Researcher: The target is molybdopterin synthase catalytic subunit 1: MHADHATTGAIMGEPISGGMPATTDATEGHDAAAAADGAARPLVGVREEPLSVDEVLAAVTHPRVGGVVTFLGVVRNHDDGKGVDGLDYSAHPTATDALTRLVQATLRRDGVVTVAAVHRTGHLDVGDLAVVLAVGAEHRGEAFEACRALIDDLKAEVPIWKHQLFDDGSDEWVGTP

The starting minibinder is: MKRVYDDPDADFPGVSPEEAAMIRRVFRAFKKYSKNAVLVIDDDDEDPNEFPLIVAYDFDDDDDLAAFLLSAN

Folding the sequences together gives this model.
């Protein structure tokens, strides 16, 4: 005599005739309500999947943001007398923690509201996005100063290495111990 | 940080056709977010492996563009 309370709502489990699935996947994104408290969770990642500009821009959208500055690092064909066939990026296991620390520092700058920082690892072709950073701030100037500092600090402090591949099959390692 | 563009169809001197196509694609995507978006190509960035693109836009303030241009020096 124990689970009696649930039977009163014997509503048929038949889904709405629209066949509405549990697509309200709002379980992943209460973003409207969470955004009320600002960007408590910046987007930070070091990953092999291709980077998405749309993902980054969504992460820095916020009612208090008046300006956004985005830095994109694009694998280029830089010629030292050879064609560049691509780059391999390797990340030290601590790279995500290092990037997270820089993002948290950037969030503490005056006027900064939102930050996103994602770096790709693995093999990238010329034209692929290696890194996307974005800062949303109350004003665009604050976003620019913060984004520029973040770019510089990422390149100086986050342990991600490059291995350049040339189109003749040769390669060069940076910092091969 | 000397070259600022407001038109995705601009010429980008010194940029390969592949890079220019990617730049235009990216810049057009940002223009969907804000008509005030500007692209900055940072000629002072000395990274031989990555082409630096900076895209800036605002949502609300017209005077922020002027301040950004002064600070993007």

Modeller: All structures and effects on binding here are computed predictions, not laboratory measurements.

Researcher: In p.Leu53Gln/p.Leu65Glu, the binder's original Leu53 pairs backbones with target Leu72 and rests against it, while Leu65 meets target Arg140. True or false: this costs binding.

Modeller: True, predicted binding falls, so the start remains the incumbent. Gln53 contacts target Phe71 instead, losing the pairing, and Glu65 only grazes Arg140. Polar groups probably suit at least one of these sites poorly.

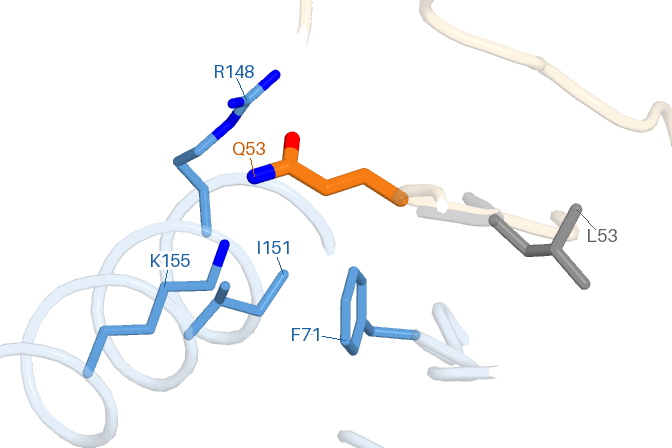
The p.Leu53Gln site, with the old side chain gray, the new one orange, and target Phe71, Arg148, Ile151 and Lys155 blue. Here and below, any dashes link polar atoms that lie close in one sampled model; the text follows the consensus of the predictions, so the two can differ.

Researcher: Consider p.Phe30Leu/p.Glu50Lys/p.Asp58Thr/p.Ala72Lys. Phe30 covers target Val53, Leu57 and Thr70, Glu50 bonds to target Tyr89 and Lys162, Asp58 makes little contact, and Ala72 meets target Phe144. Would this mutant bind less well?

Modeller: Yes, far less well in the prediction, with no reliable placement on the target. Lys50 might repel Lys162, but the replacements cannot be separated.

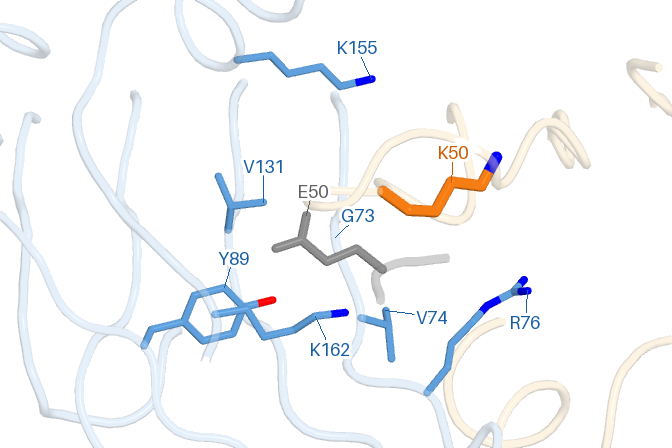
The p.Glu50Lys site, with target Tyr89, Lys155 and Lys162.

Researcher: Does p.Glu19Gln/p.Pro48Asp/p.Glu50Asp/p.Ile54Val disrupt association? Glu19 and Glu50 form salt bridges with target Arg76 and Lys162 respectively, Pro48 meets target His78, and Ile54 makes only light contact.

Modeller: No, predicted association is about the same, and the incumbent stays. Gln19 hydrogen-bonds to target Val74's backbone, Asp48 takes over Lys162, Asp50 pairs with target Lys155, and Val54 remains peripheral. The exchanged polar contacts may balance out.

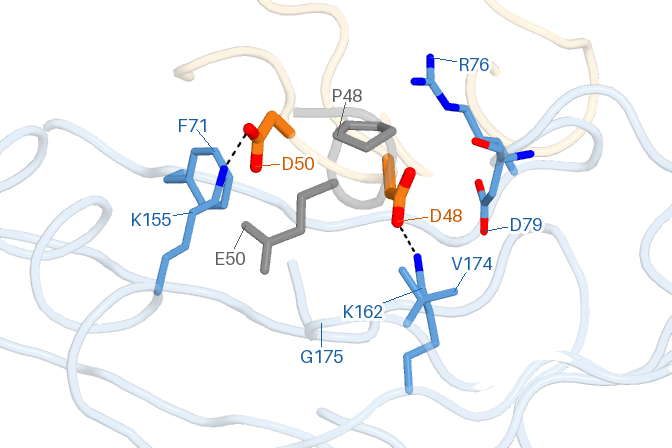
The p.Pro48Asp/p.Glu50Asp sites, with target Phe71, Arg76, Lys155 and Lys162.

Researcher: In p.Glu18Ile/p.Phe30His/p.Tyr33Asp/p.Asp42Leu, the old Glu18 skims target Val126, Phe30 and Tyr33 on the first helix cover target Leu57, and Asp42 pairs with target Arg148. True or false: binding suffers.

Modeller: True, modelled binding weakens. Ile18 and His30 make scant contact, Asp33 has no stable partner, and Leu42 meets Arg148 without a salt bridge. Uncovering the hydrophobic Leu57 may contribute.

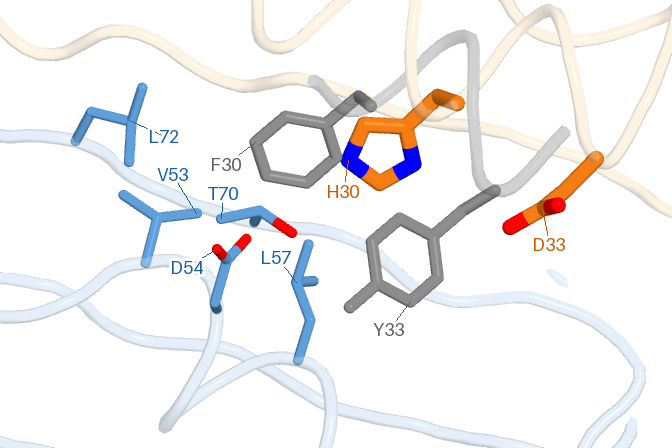
The p.Phe30His/p.Tyr33Asp sites, with target Val53, Asp54, Leu57 and Thr70.

Researcher: The binder's Asp43 sits in a loop with no lasting target contact. Would p.Asp43Pro bind less well than the incumbent?

Modeller: No, it is predicted to bind far better and becomes the incumbent. Pro43 merely brushes target Arg76, but binder Glu18, Val26 and Ala56 gain contacts with target Val126, Leu129 and Val69 respectively. Proline restricts the backbone, so it may help indirectly by shaping this acidic loop.

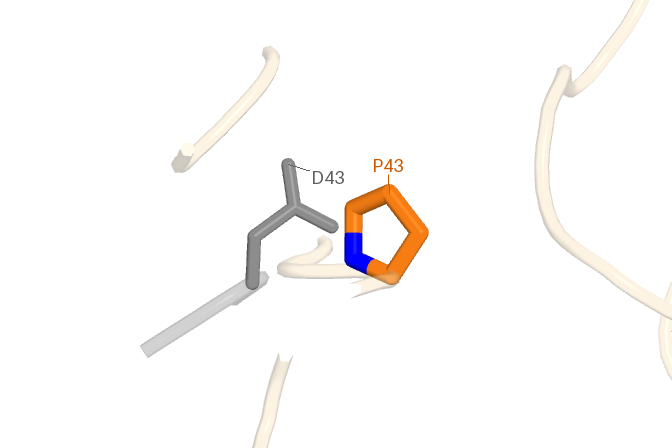
The p.Asp43Pro site, with no target residue close enough to draw.

Researcher: Does p.Met22Gln/p.Tyr57Met disrupt association? Helical Met22 lies against target Val74 and the Gly127 to Leu129 loop, while Tyr57, on the third strand, pairs backbones with target Val68.

Modeller: Yes, computed association weakens. Gln22 keeps most of those neighbours and hydrogen-bonds to Gly127's backbone, while Met57 preserves the pairing. The new bond may not repay the cost of placing a polar amide among hydrophobic side chains.

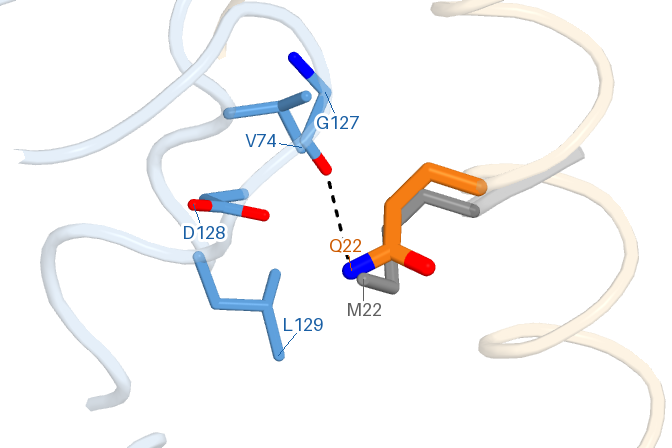
The p.Met22Gln site, with target Val74, Gly127, Asp128 and Leu129.

Researcher: Take p.Val26Leu/p.Asp45Tyr/p.Phe51Tyr/p.Tyr57Phe. Val26 contacts target Leu72 and Leu129, Asp45 skims target Arg76, and Phe51 and Tyr57 pair with target Val74 and Val68. True or false: this costs binding.

Modeller: True, and the predicted loss is large. Both pairings survive, but the binder shifts, Leu26 makes little contact, and Tyr45 settles against target Phe71, Ile151 and Lys155. Extra bulk at 26 or 45 may unseat the first helix.

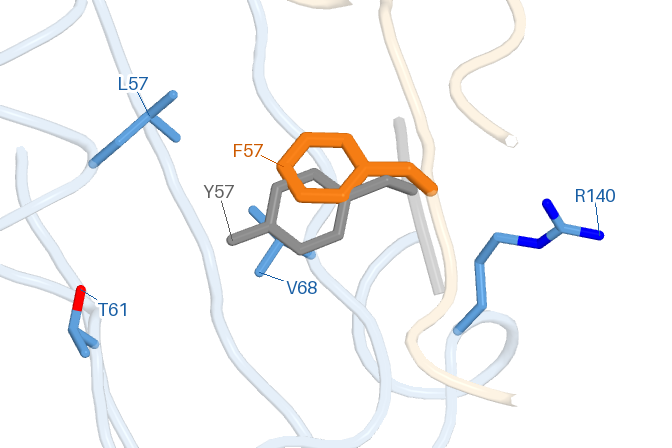
The p.Tyr57Phe site, with target Leu57, Thr61, Val68 and Arg140.

Researcher: Would p.Met22Leu/p.Ile54Phe bind less well? Met22 spans target Val74 and the Gly127 loop, while Ile54 lightly touches target Val69, Thr70 and Phe71.

Modeller: Yes, it is expected to bind much less well. Phe54 gains packing with target Phe71 and Phe144, but Leu22 keeps only Val74. Branched leucine may lack methionine's reach, or the new ring may disturb the strand's fit.

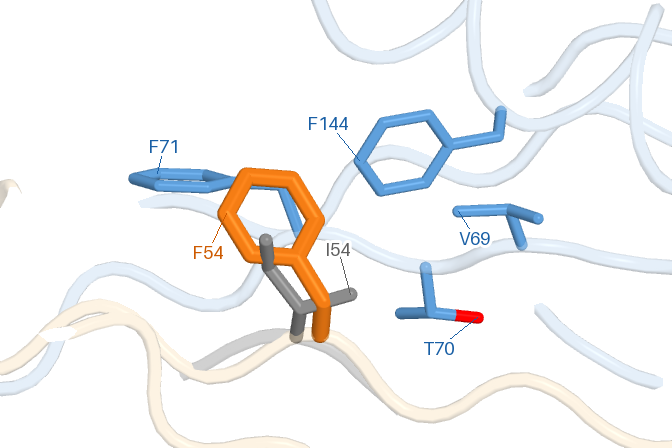
The p.Ile54Phe site, with target Val69, Thr70, Phe71 and Phe144.

Researcher: Does p.Phe30His/p.Tyr33Arg/p.Asn49Asp/p.Phe51Leu disrupt association? Phe30 and Tyr33 cover target Leu57, loop residue Asn49 contacts target Arg76, Lys162 and Gln164, and Phe51 pairs with target Val74.

Modeller: No, predicted association improves, making this the incumbent. His30 and Arg33 keep Leu57 covered and hydrogen-bond to target Thr70 and Thr61 respectively. Asp49 adds a salt bridge to Lys162, and Leu51 retains the pairing. Adding polar bonds while preserving packing probably helps, though no single replacement can be credited. His30 made little contact in the mutant with Asp33, so its fit seems to depend on context.

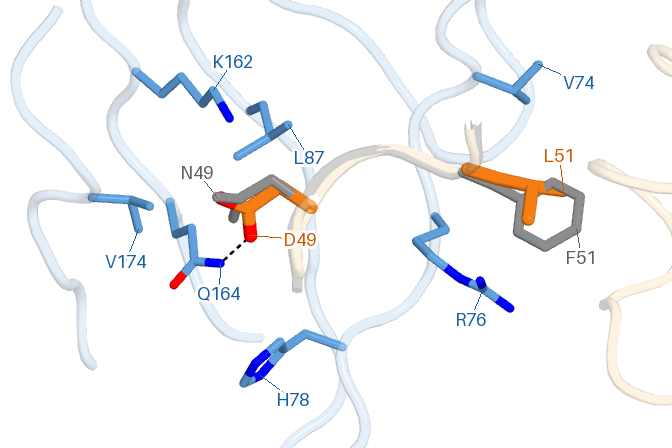
The p.Asn49Asp/p.Phe51Leu sites, with target Val74, Arg76, Lys162 and Gln164.

Researcher: On the strand, Glu50 hydrogen-bonds to target Tyr89, and Asp58 now pairs with target Arg140. True or false: p.Glu50Ser/p.Asp58Glu costs binding.

Modeller: True, modelled binding drops sharply. Ser50 bonds to target Val74's backbone instead, and Glu58 touches Arg140 without the salt bridge. Serine may leave its site underfilled, or the longer acid may fit poorly at 58.

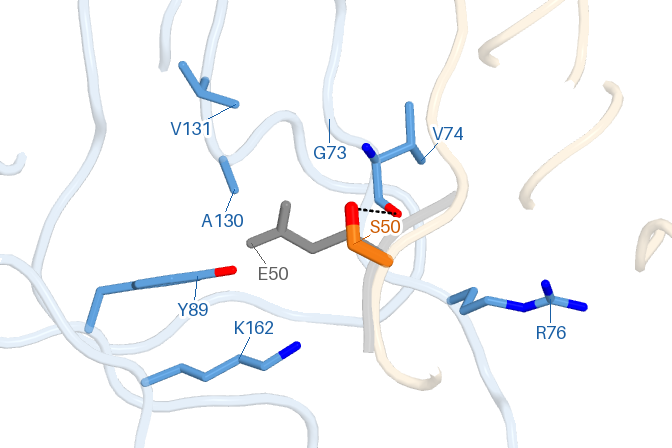
The p.Glu50Ser site, with target Val74, Tyr89 and Lys162.

Researcher: Would p.Arg33Met/p.Asp47Glu/p.Glu50Ile/p.Ala72Phe bind less well? The old residues contact target Thr61, Lys162, Tyr89 and Phe144 respectively.

Modeller: No, about as well by prediction, so the incumbent stays. Met33 loses the Thr61 bond but still covers target Leu57, Glu47 and Phe72 keep their partners, and Ile50 nestles against target Gly73, Val75 and Leu87. Hydrophobic packing may compensate for lost hydrogen bonds.

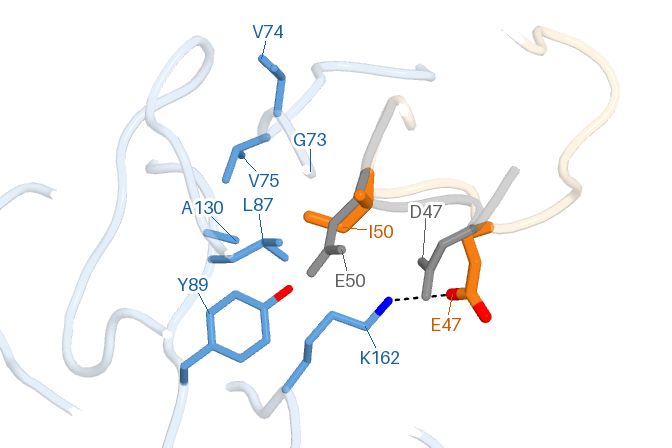
The p.Asp47Glu/p.Glu50Ile sites, with target Val75, Leu87, Tyr89 and Lys162.

Researcher: Ile54 only grazes target Val69, Thr70, Phe71 and Arg148. Does p.Ile54Thr disrupt association?

Modeller: No, computed association is essentially unaffected, and Ile54 is kept. Thr54 makes similarly light contact. Like valine earlier, it is compact and beta-branched, which probably suffices on this strand.

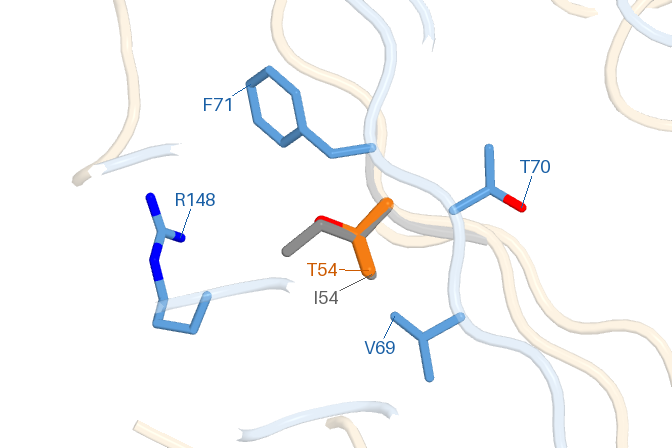
The p.Ile54Thr site, with target Val69, Thr70, Phe71 and Arg148.

Researcher: Tyr57 rests against target Val68 and pairs with its backbone. True or false: p.Tyr57Met alone costs binding.

Modeller: False; predicted binding is retained, with no change of incumbent. Met57 keeps both interactions, although salt bridges elsewhere disappear. The ring seems dispensable, which points to Gln22 as the likelier problem when these two came together.

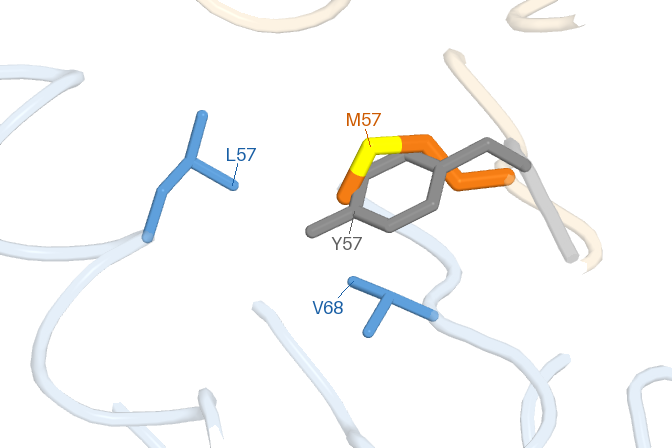
The p.Tyr57Met site, with target Leu57 and Val68.

Researcher: Would p.Asp49Ile/p.Pro52Ile bind less well? Asp49 bonds to target Lys162, Gln164 and the backbone of Arg76, while Pro52 leans on target Phe71.

Modeller: Yes, far less well in the model. Ile49 loses that whole network, and Ile52 hardly reaches Phe71. Isoleucine cannot replace aspartate's polar bonds, and removing proline may also reshape the strand.

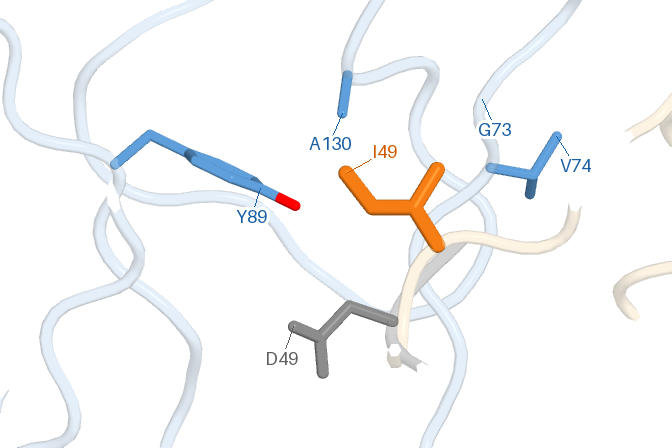
The p.Asp49Ile site, with target Gly73, Val74, Tyr89 and Ala130.

Researcher: Loop residue Asp63 has no consistent target partner. Does p.Asp63Asn disrupt association?

Modeller: No, predicted association stays about level, and Asp63 remains. Asn63 lies against target Arg140, a contact that apparently adds little.

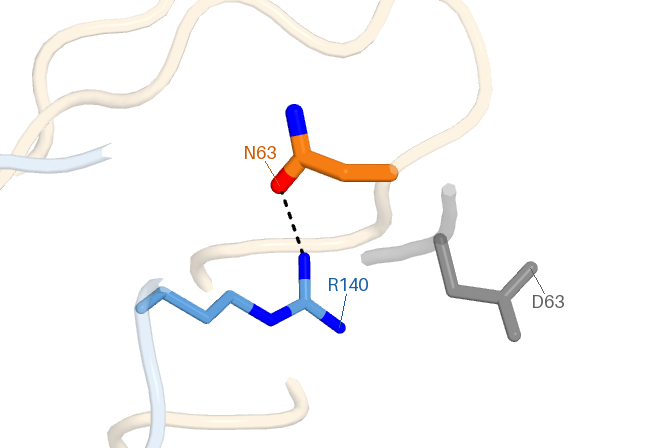
The p.Asp63Asn site, with target Arg140.

Researcher: Helical Lys32 makes no stable target contact, while Asp58 forms a salt bridge with target Arg140. True or false: p.Lys32Arg/p.Asp58Ser costs binding.

Modeller: False; it gains predicted binding and becomes the incumbent. Arg32 forms a salt bridge with target Asp54. Ser58 just brushes target Gly66 and Gly67, while binder Asp63 and Leu65 engage Arg140. The gain could come from the new helix contact, the rearrangement around Arg140, or both.

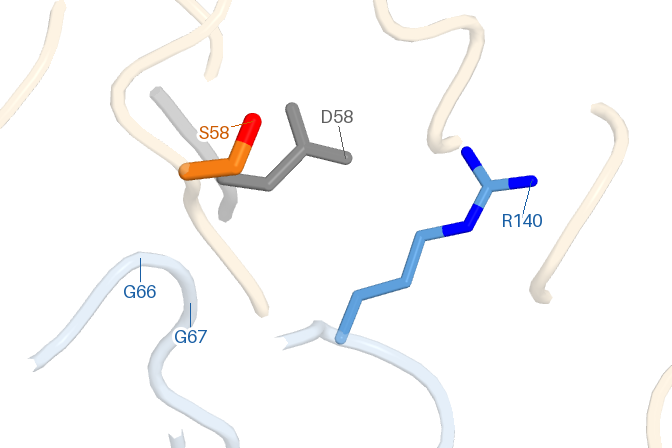
The p.Asp58Ser site, with target Gly66, Gly67 and Arg140.

Researcher: Would p.Val26Gly/p.Leu51Val bind less well? Val26 contacts target Leu72, while Leu51 pairs with target Val74 and rests against target Arg76.

Modeller: No, it is expected to bind about as well, and the incumbent stays. Gly26 makes little contact, but Val51 keeps both interactions, and binder Glu19 gains packing on target Val74 and Val126, perhaps compensating.

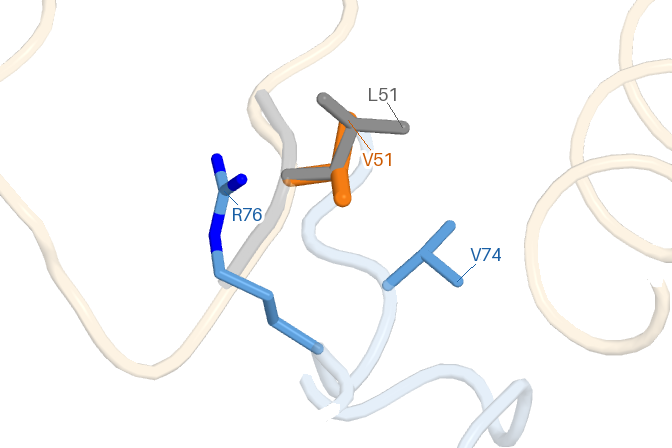
The p.Leu51Val site, with target Val74 and Arg76.

Researcher: Which design comes out best overall?

Modeller: The one carrying p.Phe30His/p.Lys32Arg/p.Tyr33Arg/p.Asp43Pro/p.Asn49Asp/p.Phe51Leu/p.Asp58Ser. It has a confidently modelled interface and is predicted to bind far better than the start: MKRVYDDPDADFPGVSPEEAAMIRRVFRAHKRRSKNAVLVIDPDDEDPDELPLIVAYSFDDDDDLAAFLLSAN

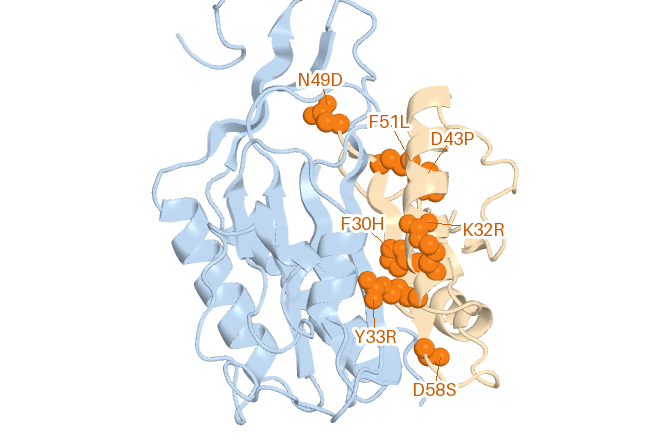
The final complex, with the target pale blue, the binder pale orange, and side chains that differ from the start as orange spheres.

Researcher: What does this target want from a binder?

Modeller: The predictions favor a strand whose residues 51, 53, 55, 57 and 59 pair backbones with target Val74, Leu72, Thr70, Val68 and Gly66. Hydrophobic side chains can vary at 51 and 57, while leucine at 53 and a compact residue at 54 appear suitable.

On the first helix, they favor methionine at 22, a small residue at 26, side chains at 30 and 33 that cover target Leu57 and can hydrogen-bond nearby, and arginine at 32 facing target Asp54. In the loop, they favor proline at 43, the only gain traced to a single replacement, and aspartate at 49 facing target Lys162. Binder Asp63, Leu65, Phe68 and Leu69 complete the interface around target Arg140 and Phe144.

They disfavor glutamine at 22 or 53, leucine at 22, added bulk at 26 or 54, aspartate at 33, isoleucine at 49, and lysine or serine at 50, where acids and isoleucine are tolerated. These cautions all come from combined replacements, so each remains an inference.